# Designing a nanobody against a bacterial DUF302 protein

The target is a bacterial DUF302 domain-containing protein, possibly a single domain of it: MDQFFILDTPKSFEEASAALQEAVLDQGFGVLAVHDLGNTLRSKGLPFPEQCRIFEVCNPQQAAAVLSTTMALNMALPCRISIYTEAGQTRIGMIRPEAMLASLSADPSLREVARAVEASTTAIIEAAAAWPSVSTSLSG

Its site brings together strands and loops, including stretches near both ends of the chain. The starting nanobody is: QLQLVESGGGLVQAGGSMRLSCAASRNIANEHMGWHRQAPGKQRELVAKIHRGDTDYADSVKGRFTISRDNTKNTVYLQMNSLKVEDTAVYYCAARVDGERKVYWGQGTQVTVSS

Modelled complex:
């Protein structure tokens, strides 16, 4: 529980995926890669009924600041935010960057940067998980 | 913990009306509440939502469905008029409690619209 930050969303899987991409850009991050793990597993013939999409997201200034404390931390980057289904519920979550980075390095200069990273990624997930919007021109 | 129990579903003729109820186990006056539905073979979709006095509807139901809330009974309603065969689905009540990470869902109630 404390290792993960996970929000349920009433959005569908695809709505949440689109919202996450927008939220990443709004927070000054970029999407470096998107992995549709669920589709990959099914394409390999595995009976995998859930949806799972993993977004690699990066703020270059924050990444550089993390790596300036120790290069070994590259193995914990970029931040990964996942959207998945479980028991009929769409969820958006991540391993908490602050705790993960602190477990890998005791450098006190990392602490402030790691907090900033987690604040940004938390805001991204909160925006993506919000109740779906229906535009005024398309509202039913 | 919040529990939601839907009721009011069943069989109805096309063109008919039906009202669904969602009873909440505690006060919901300030919470985001919604109705979603899932037809066979389709993804669950938002039908209507209410937050305090603000309501919103999917295009496919606008003008036919009305969401409302009775805070004295901790109950949210979905009034469905001019029902169509394509409205056939399991209807779920959902809630997002401010400050919580979870979405609470009811068990669903079947609505079947026959021609």
């Amino acid at each position: 529980m404390d290792q993960f930050f996970i929000l349920d969303t009433p959005k569908s899987f695809e709505e949440a995926s689109a919202a996450l991409q927008e939220a990443v850009l709004d927070q000054g991050f970029g999407v470096l890669a998107v992995h549709d793990l669920g589709n990959t597993l099914r394409s390999k013939g595995l009976p995998f009924p859930e949806q799972c999409r993993i977004f690699e997201v990066c703020n270059p200034q924050q990444a550089a600041a993390v790596l300036s404390t120790t290069m070994a931390l590259n193995m914990a980057l970029p931040c990964r935010i996942s959207i998945y289904t479980e028991a009929g519920q769409t969820r958006i979550g991540m391993i908490r960057p602050e705790a993960m980075l602190a477990s890998l390095s005791a450098d006190p200069s990392l602490r402030e940067v790691a907090r900033a990273v987690e604040a940004s990624t938390t805001a991204i997930i909160e925006a993506a998980a919000a109740w779906p919007s229906v535009s005024t021109s398309l509202s039913g | 913990q919040l529990q939601l129990v839907e009721s009011g579903g069943g069989l109805v003729q096309a063109g008919g009306s039906m009202r669904l109820s969602c009873a909440a186990s505690r006060n919901i006056a300030n919470e985001h509440m919604g109705w979603h539905r899932q037809a066979p073979g389709k993804q669950r979709e938002l039908v209507a939502k209410i937050h305090r006095g603000d309501t919103d509807y999917a295009d496919s139901v606008k003008g036919r469905f009305t969401i409302s809330r009775d805070n004295t009974k901790n109950t949210v309603y979905l009034q469905m008029n001019s029902l169509k065969v394509e409205d056939t689905a399991v209807y779920y009540c959902a809630a997002r409690v401010d400050g919580e990470r979870k979405v609470y869902w009811g068990q669903g109630t079947q609505v079947t619209v026959s021609s």

The site includes target residues F4 to P10, Q89, R91 and W131 to S135. Numbering runs sequentially along each chain and follows no antibody scheme. All structures here are predictions, and every binding outcome is computed from their interfaces rather than measured. Each round mutates the parent, the best nanobody so far.

1. Problem: In CDR3, binder R96 lies against target W131 and hydrogen-bonds to the backbone of target D8 and A129. What does R96Q do? Solution: Predicted binding is essentially unchanged, and the parent stays. Glutamine keeps the W131 packing and hydrogen-bonds to that residue, while binder R101 gains a salt bridge to target D2. These gains may offset the lost backbone bonds.

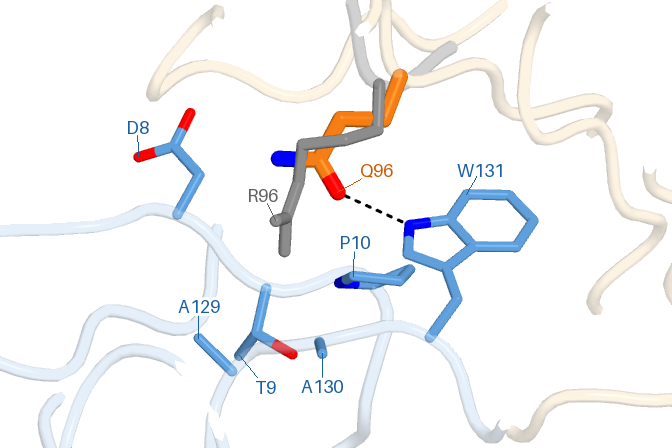
R96Q is shown with the old side chain gray, the new one orange, and target residues including D8, A129 and W131 blue. Throughout, dashed lines are the polar contacts of just the one model drawn; the text counts only contacts that most of the models share.

2. Problem: Binder D56 in CDR2 touches target V134. In CDR3, K102 grazes target D8, while V103 contacts D8 and T9 and makes a backbone hydrogen bond to D8. How does D56N/K102S/V103I fare? Solution: Computed binding goes down. No reliable pose emerges, so contacts cannot identify the cause.

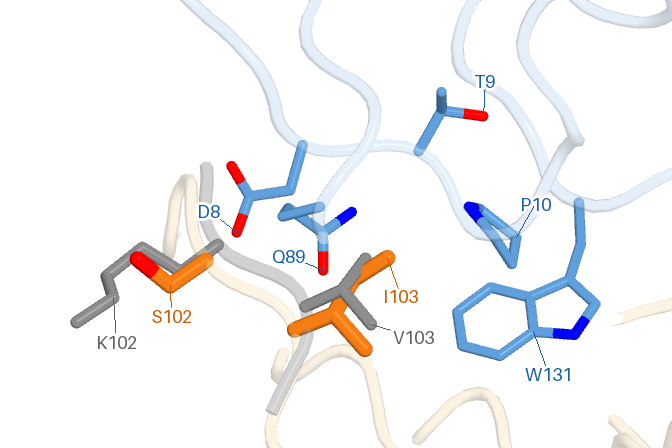
V103I and K102S appear beside target D8, T9 and P10.

3. Problem: Binder R101 in CDR3 rests on target F5 and L7 and pairs backbones with D8, but sits near the target's positively charged R96. What follows from R101Y? Solution: Predicted affinity falls, and the placement is uncertain. Arginine's long, flexible chain may suit this strand despite the nearby like charge.

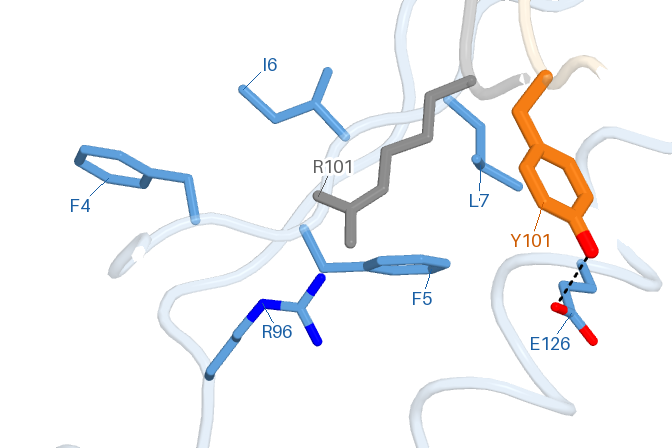
R101Y is drawn with target F5, L7 and R96.

4. Problem: Binder H32 in CDR1 meets target W131, while binder R101 and V103 lie along the target stretch from F5 to T9. What is the effect of H32Y/R101E/V103L? Solution: Predicted binding is reduced, with no dependable pose. Reversing the charge near target D2 could contribute, but no mutation is tested alone here.

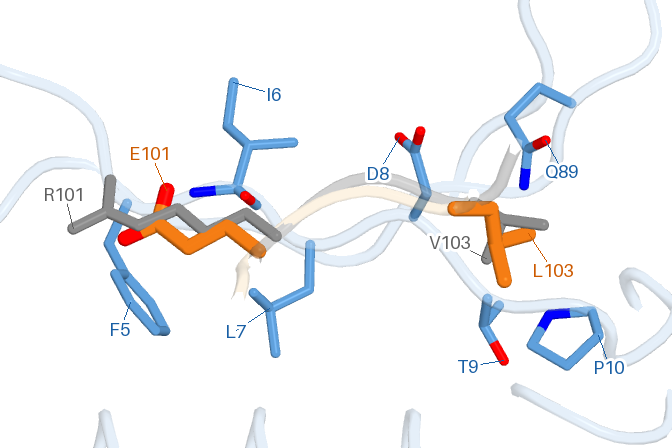
R101E and V103L are shown along target F5 to P10.

5. Problem: Binder D56 contacts target V134, and A95 in CDR3 only brushes target W131. How does D56M/A95W compare with the parent? Solution: Computed binding goes down, and the complex is not reliably modelled. Either tryptophan's bulk or the loss of aspartate could be responsible.

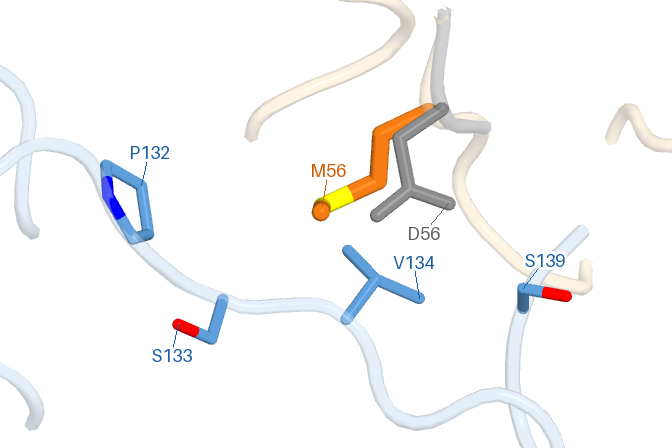
D56M is laid onto the parent's pose near target P132, S133 and V134.

6. Problem: Binder A95 skims target W131, while binder R96 contacts both W131 and the target backbone. What does A95M/R96V do? Solution: Predicted affinity falls, leaving no trustworthy pose. Valine lacks the side-chain hydrogen bonding of arginine and glutamine, which may matter, though methionine could also be at fault.

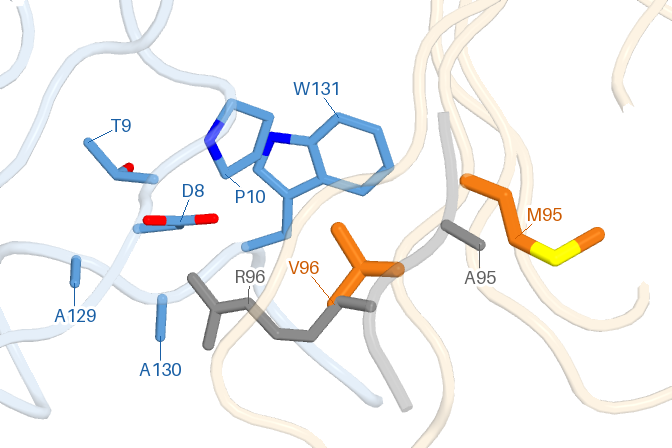
R96V and A95M appear with target D8, A129 and W131.

7. Problem: Binder R96 reaches target D8, A129 and W131, binder K102 grazes D8, and binder V103 sits on D8 and T9. What comes of R96Q/K102R/V103L? Solution: Predicted binding is improved, and this becomes the parent. L103 keeps the backbone bond to target D8 and now reaches P10, Q89 and W131. Q96 hydrogen-bonds to target W131 and the D8 backbone, while R102 stays peripheral. Since R96Q alone changes little, leucine's wider packing is a plausible cause, though it is not separated from K102R.

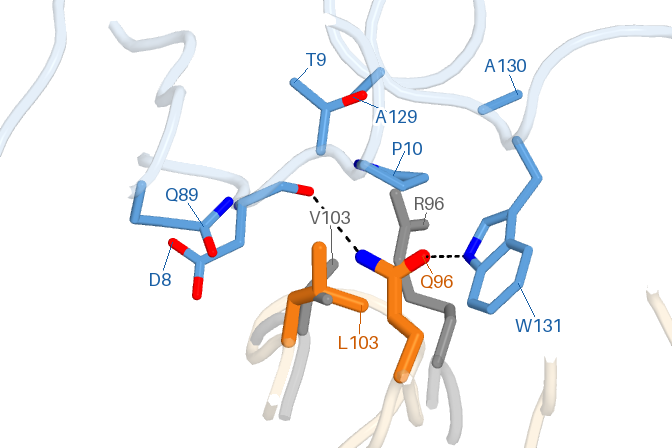
V103L and R96Q are drawn among target D8, P10, Q89 and W131.

8. Problem: Binder A94, at the start of CDR3, lightly touches target W131. What happens with A94Y? Solution: Computed binding goes down sharply, and no clear pose remains. There is probably too little room here for an aromatic ring.

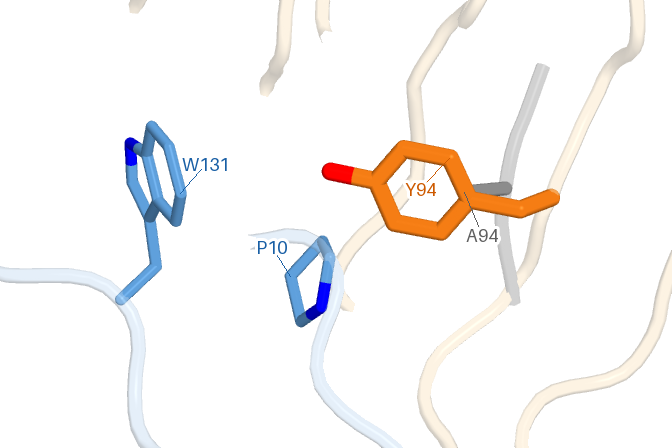
A94Y is shown with target P10 and W131.

9. Problem: Binder H32 presses against target W131. How does H32I fare? Solution: Predicted affinity rises, and I32 is carried forward. Isoleucine also packs against W131, although binder Q96 loses its bond to the target D8 backbone. A nonpolar side chain may complement the indole ring better than the more polar histidine.

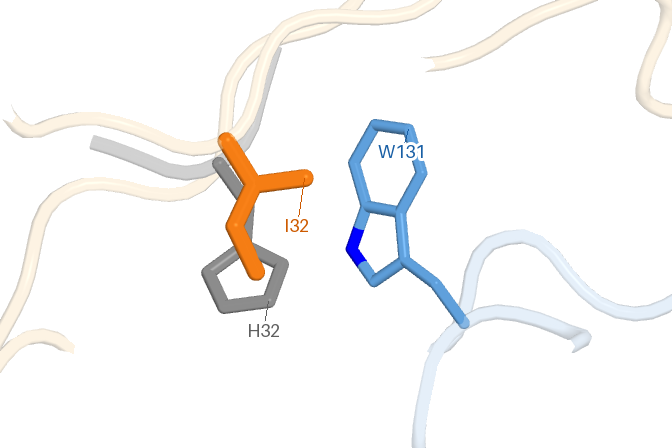
H32I appears beside target W131.

10. Problem: Binder G34 in CDR1 brushes target W131, binder D56 touches V134, and binder L103 spans D8, T9, P10 and W131. What does G34S/D56Y/L103G do? Solution: Predicted binding is greatly reduced, with no reliable placement. Glycine removes all of leucine's side-chain packing and may loosen the backbone, but the other mutations could contribute.

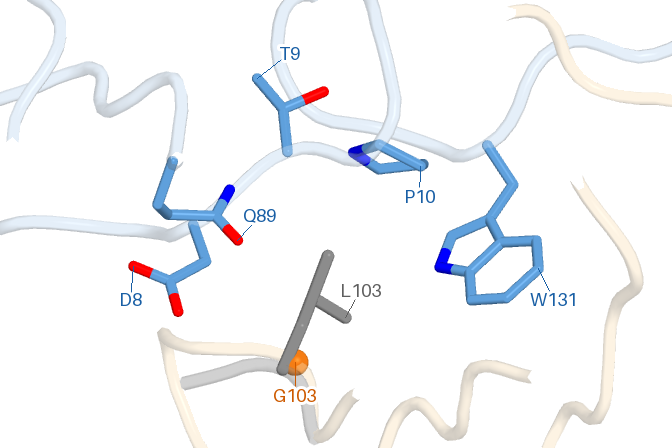
L103G is laid onto the parent's pose among target D8, T9, P10 and W131.

11. Problem: Binder K49 in CDR2 lies on target W131 and hydrogen-bonds to the P132 backbone, while binder L103 covers target D8 to P10 and W131. What follows from K49Y/L103T? Solution: Predicted affinity falls steeply, and the pose is uncertain. Losing lysine's hydrogen bond, leucine's nonpolar reach or both could explain it.

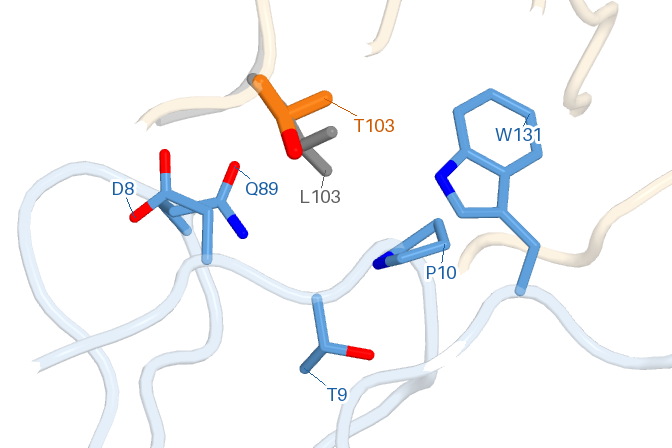
L103T is overlaid on the parent's pose with target D8, P10, Q89 and W131.

12. Problem: Binder A95 has only marginal contact with target W131. What is the effect of A95S? Solution: Computed binding goes down. Serine touches W131 just as lightly, so the contacts do not explain the loss.

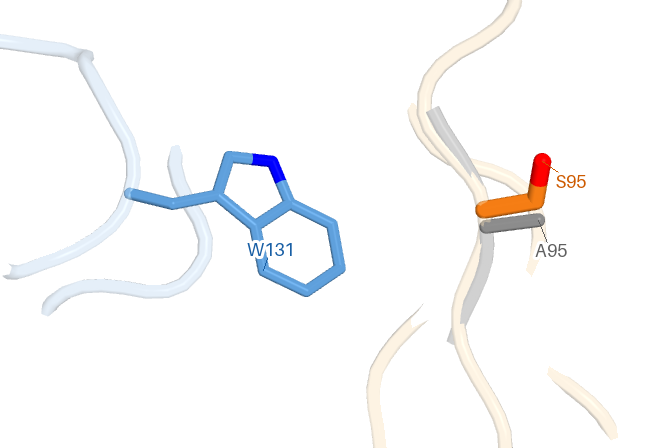
A95S is drawn next to target W131.

13. Problem: Binder M33 in CDR1 grazes target W131, and G99 in CDR3 makes no consistent target contact. How does M33V/G99S compare? Solution: Computed binding goes up, and both mutations join the parent. Neither residue gains contacts, but binder L46 now meets target V134, binder R101 bonds to the target I6 backbone, and binder L103 touches target Q89. This suggests an indirect adjustment of the loops, caused by either mutation or both.

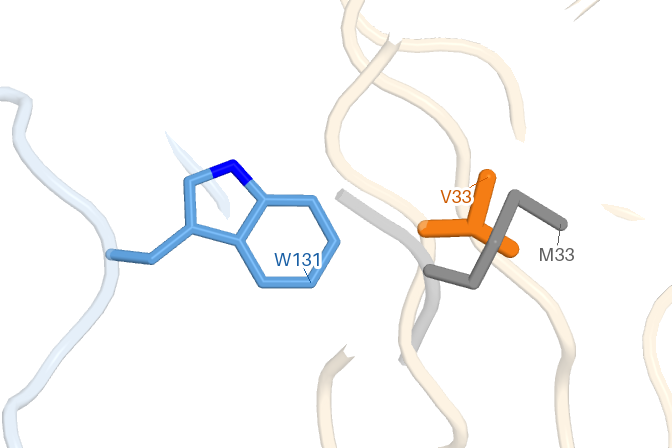
M33V is shown near target W131.

14. Problem: Binder Q96 both packs against and hydrogen-bonds to target W131. What does Q96W do? Solution: Predicted binding is much reduced, without a dependable pose. The position accommodates flexible, polar arginine and glutamine, so a large rigid ring may not fit.

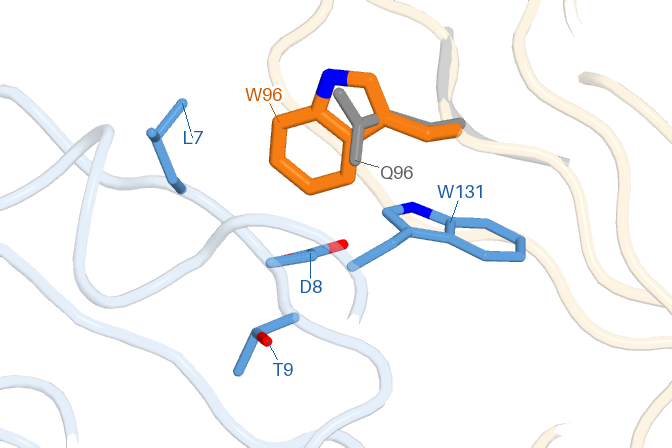
Q96W appears with target L7, D8, T9 and W131.

15. Problem: Binder I32 rests on target W131, binder V33 brushes it, and binder L103 contacts target D8 to P10, Q89 and W131. What comes of I32H/V33M/L103T? Solution: Predicted affinity falls a long way, and the complex is not confidently modelled. Two mutations undo changes from favorable rounds, and threonine again shortens the side chain at 103, so the cost may be shared.

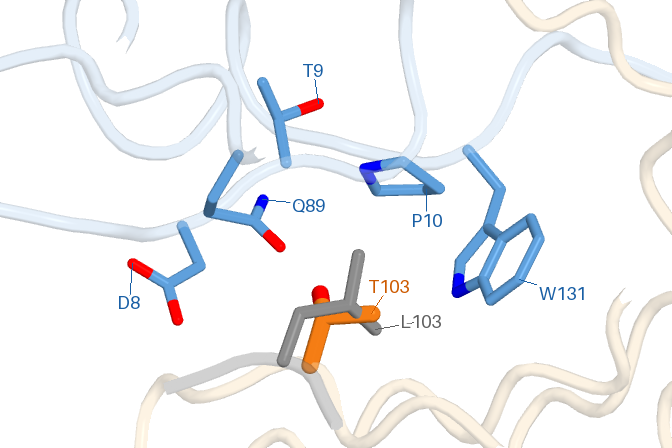
L103T is drawn among target D8, T9, P10, Q89 and W131.

16. Problem: Binder R102 sits near target R91, another positive charge. How does R102Y fare? Solution: Computed binding goes down, so the parent stays. Tyrosine only skims target D8. Binder D56, Q96 and L103 gain backbone-mediated hydrogen bonds to target S135, D8 and Q89, respectively, but binder R101 loses its packing with target F5, as does L103 with Q89. The lost packing may outweigh the added bonds.

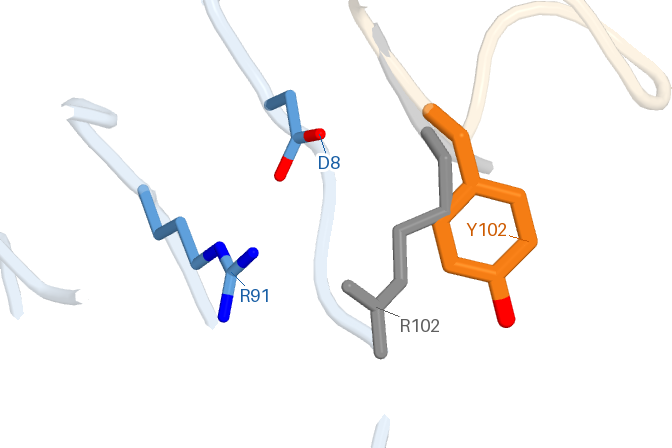
R102Y is shown beside target D8 and R91.

The best design comes from round 13 and carries H32I/M33V/R96Q/G99S/K102R/V103L. Its interface is modelled with confidence, and its predicted binding is greatly improved over the start. Its sequence is: QLQLVESGGGLVQAGGSMRLSCAASRNIANEIVGWHRQAPGKQRELVAKIHRGDTDYADSVKGRFTISRDNTKNTVYLQMNSLKVEDTAVYYCAAQVDSERRLYWGQGTQVTVSS

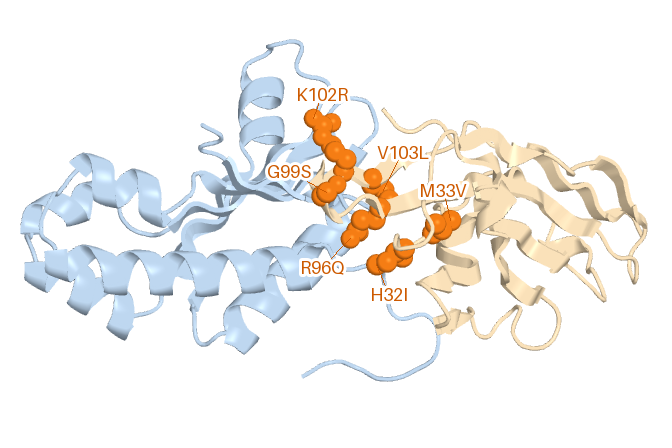
The final complex shows the target in pale blue, the binder in pale orange, and side chains that differ from the start as orange spheres.

The predictions favor a binder that surrounds target W131. Nonpolar I32, L46, A94 and L103 pack around it together with H36, while K49 and Q96 combine packing with hydrogen bonds. Nearby, binder D56 contacts target V134 and bonds to its backbone.

They also favor a CDR3 that runs along target F5 to P10. Arginine at binder position 101 provides packing, backbone bonds and a salt bridge to target D2. Leucine at 103 links this stretch to target W131, and framework W105 contacts target P10 and Q89. Binder V33 and S99 are favored as a pair despite little direct contact.

The predictions disfavor tyrosine at binder positions 94, 101 and 102, tryptophan at 96 and serine at 95. Shrinking L103 or replacing K49 or D56 also looks unfavorable, although that evidence comes only from combined mutations.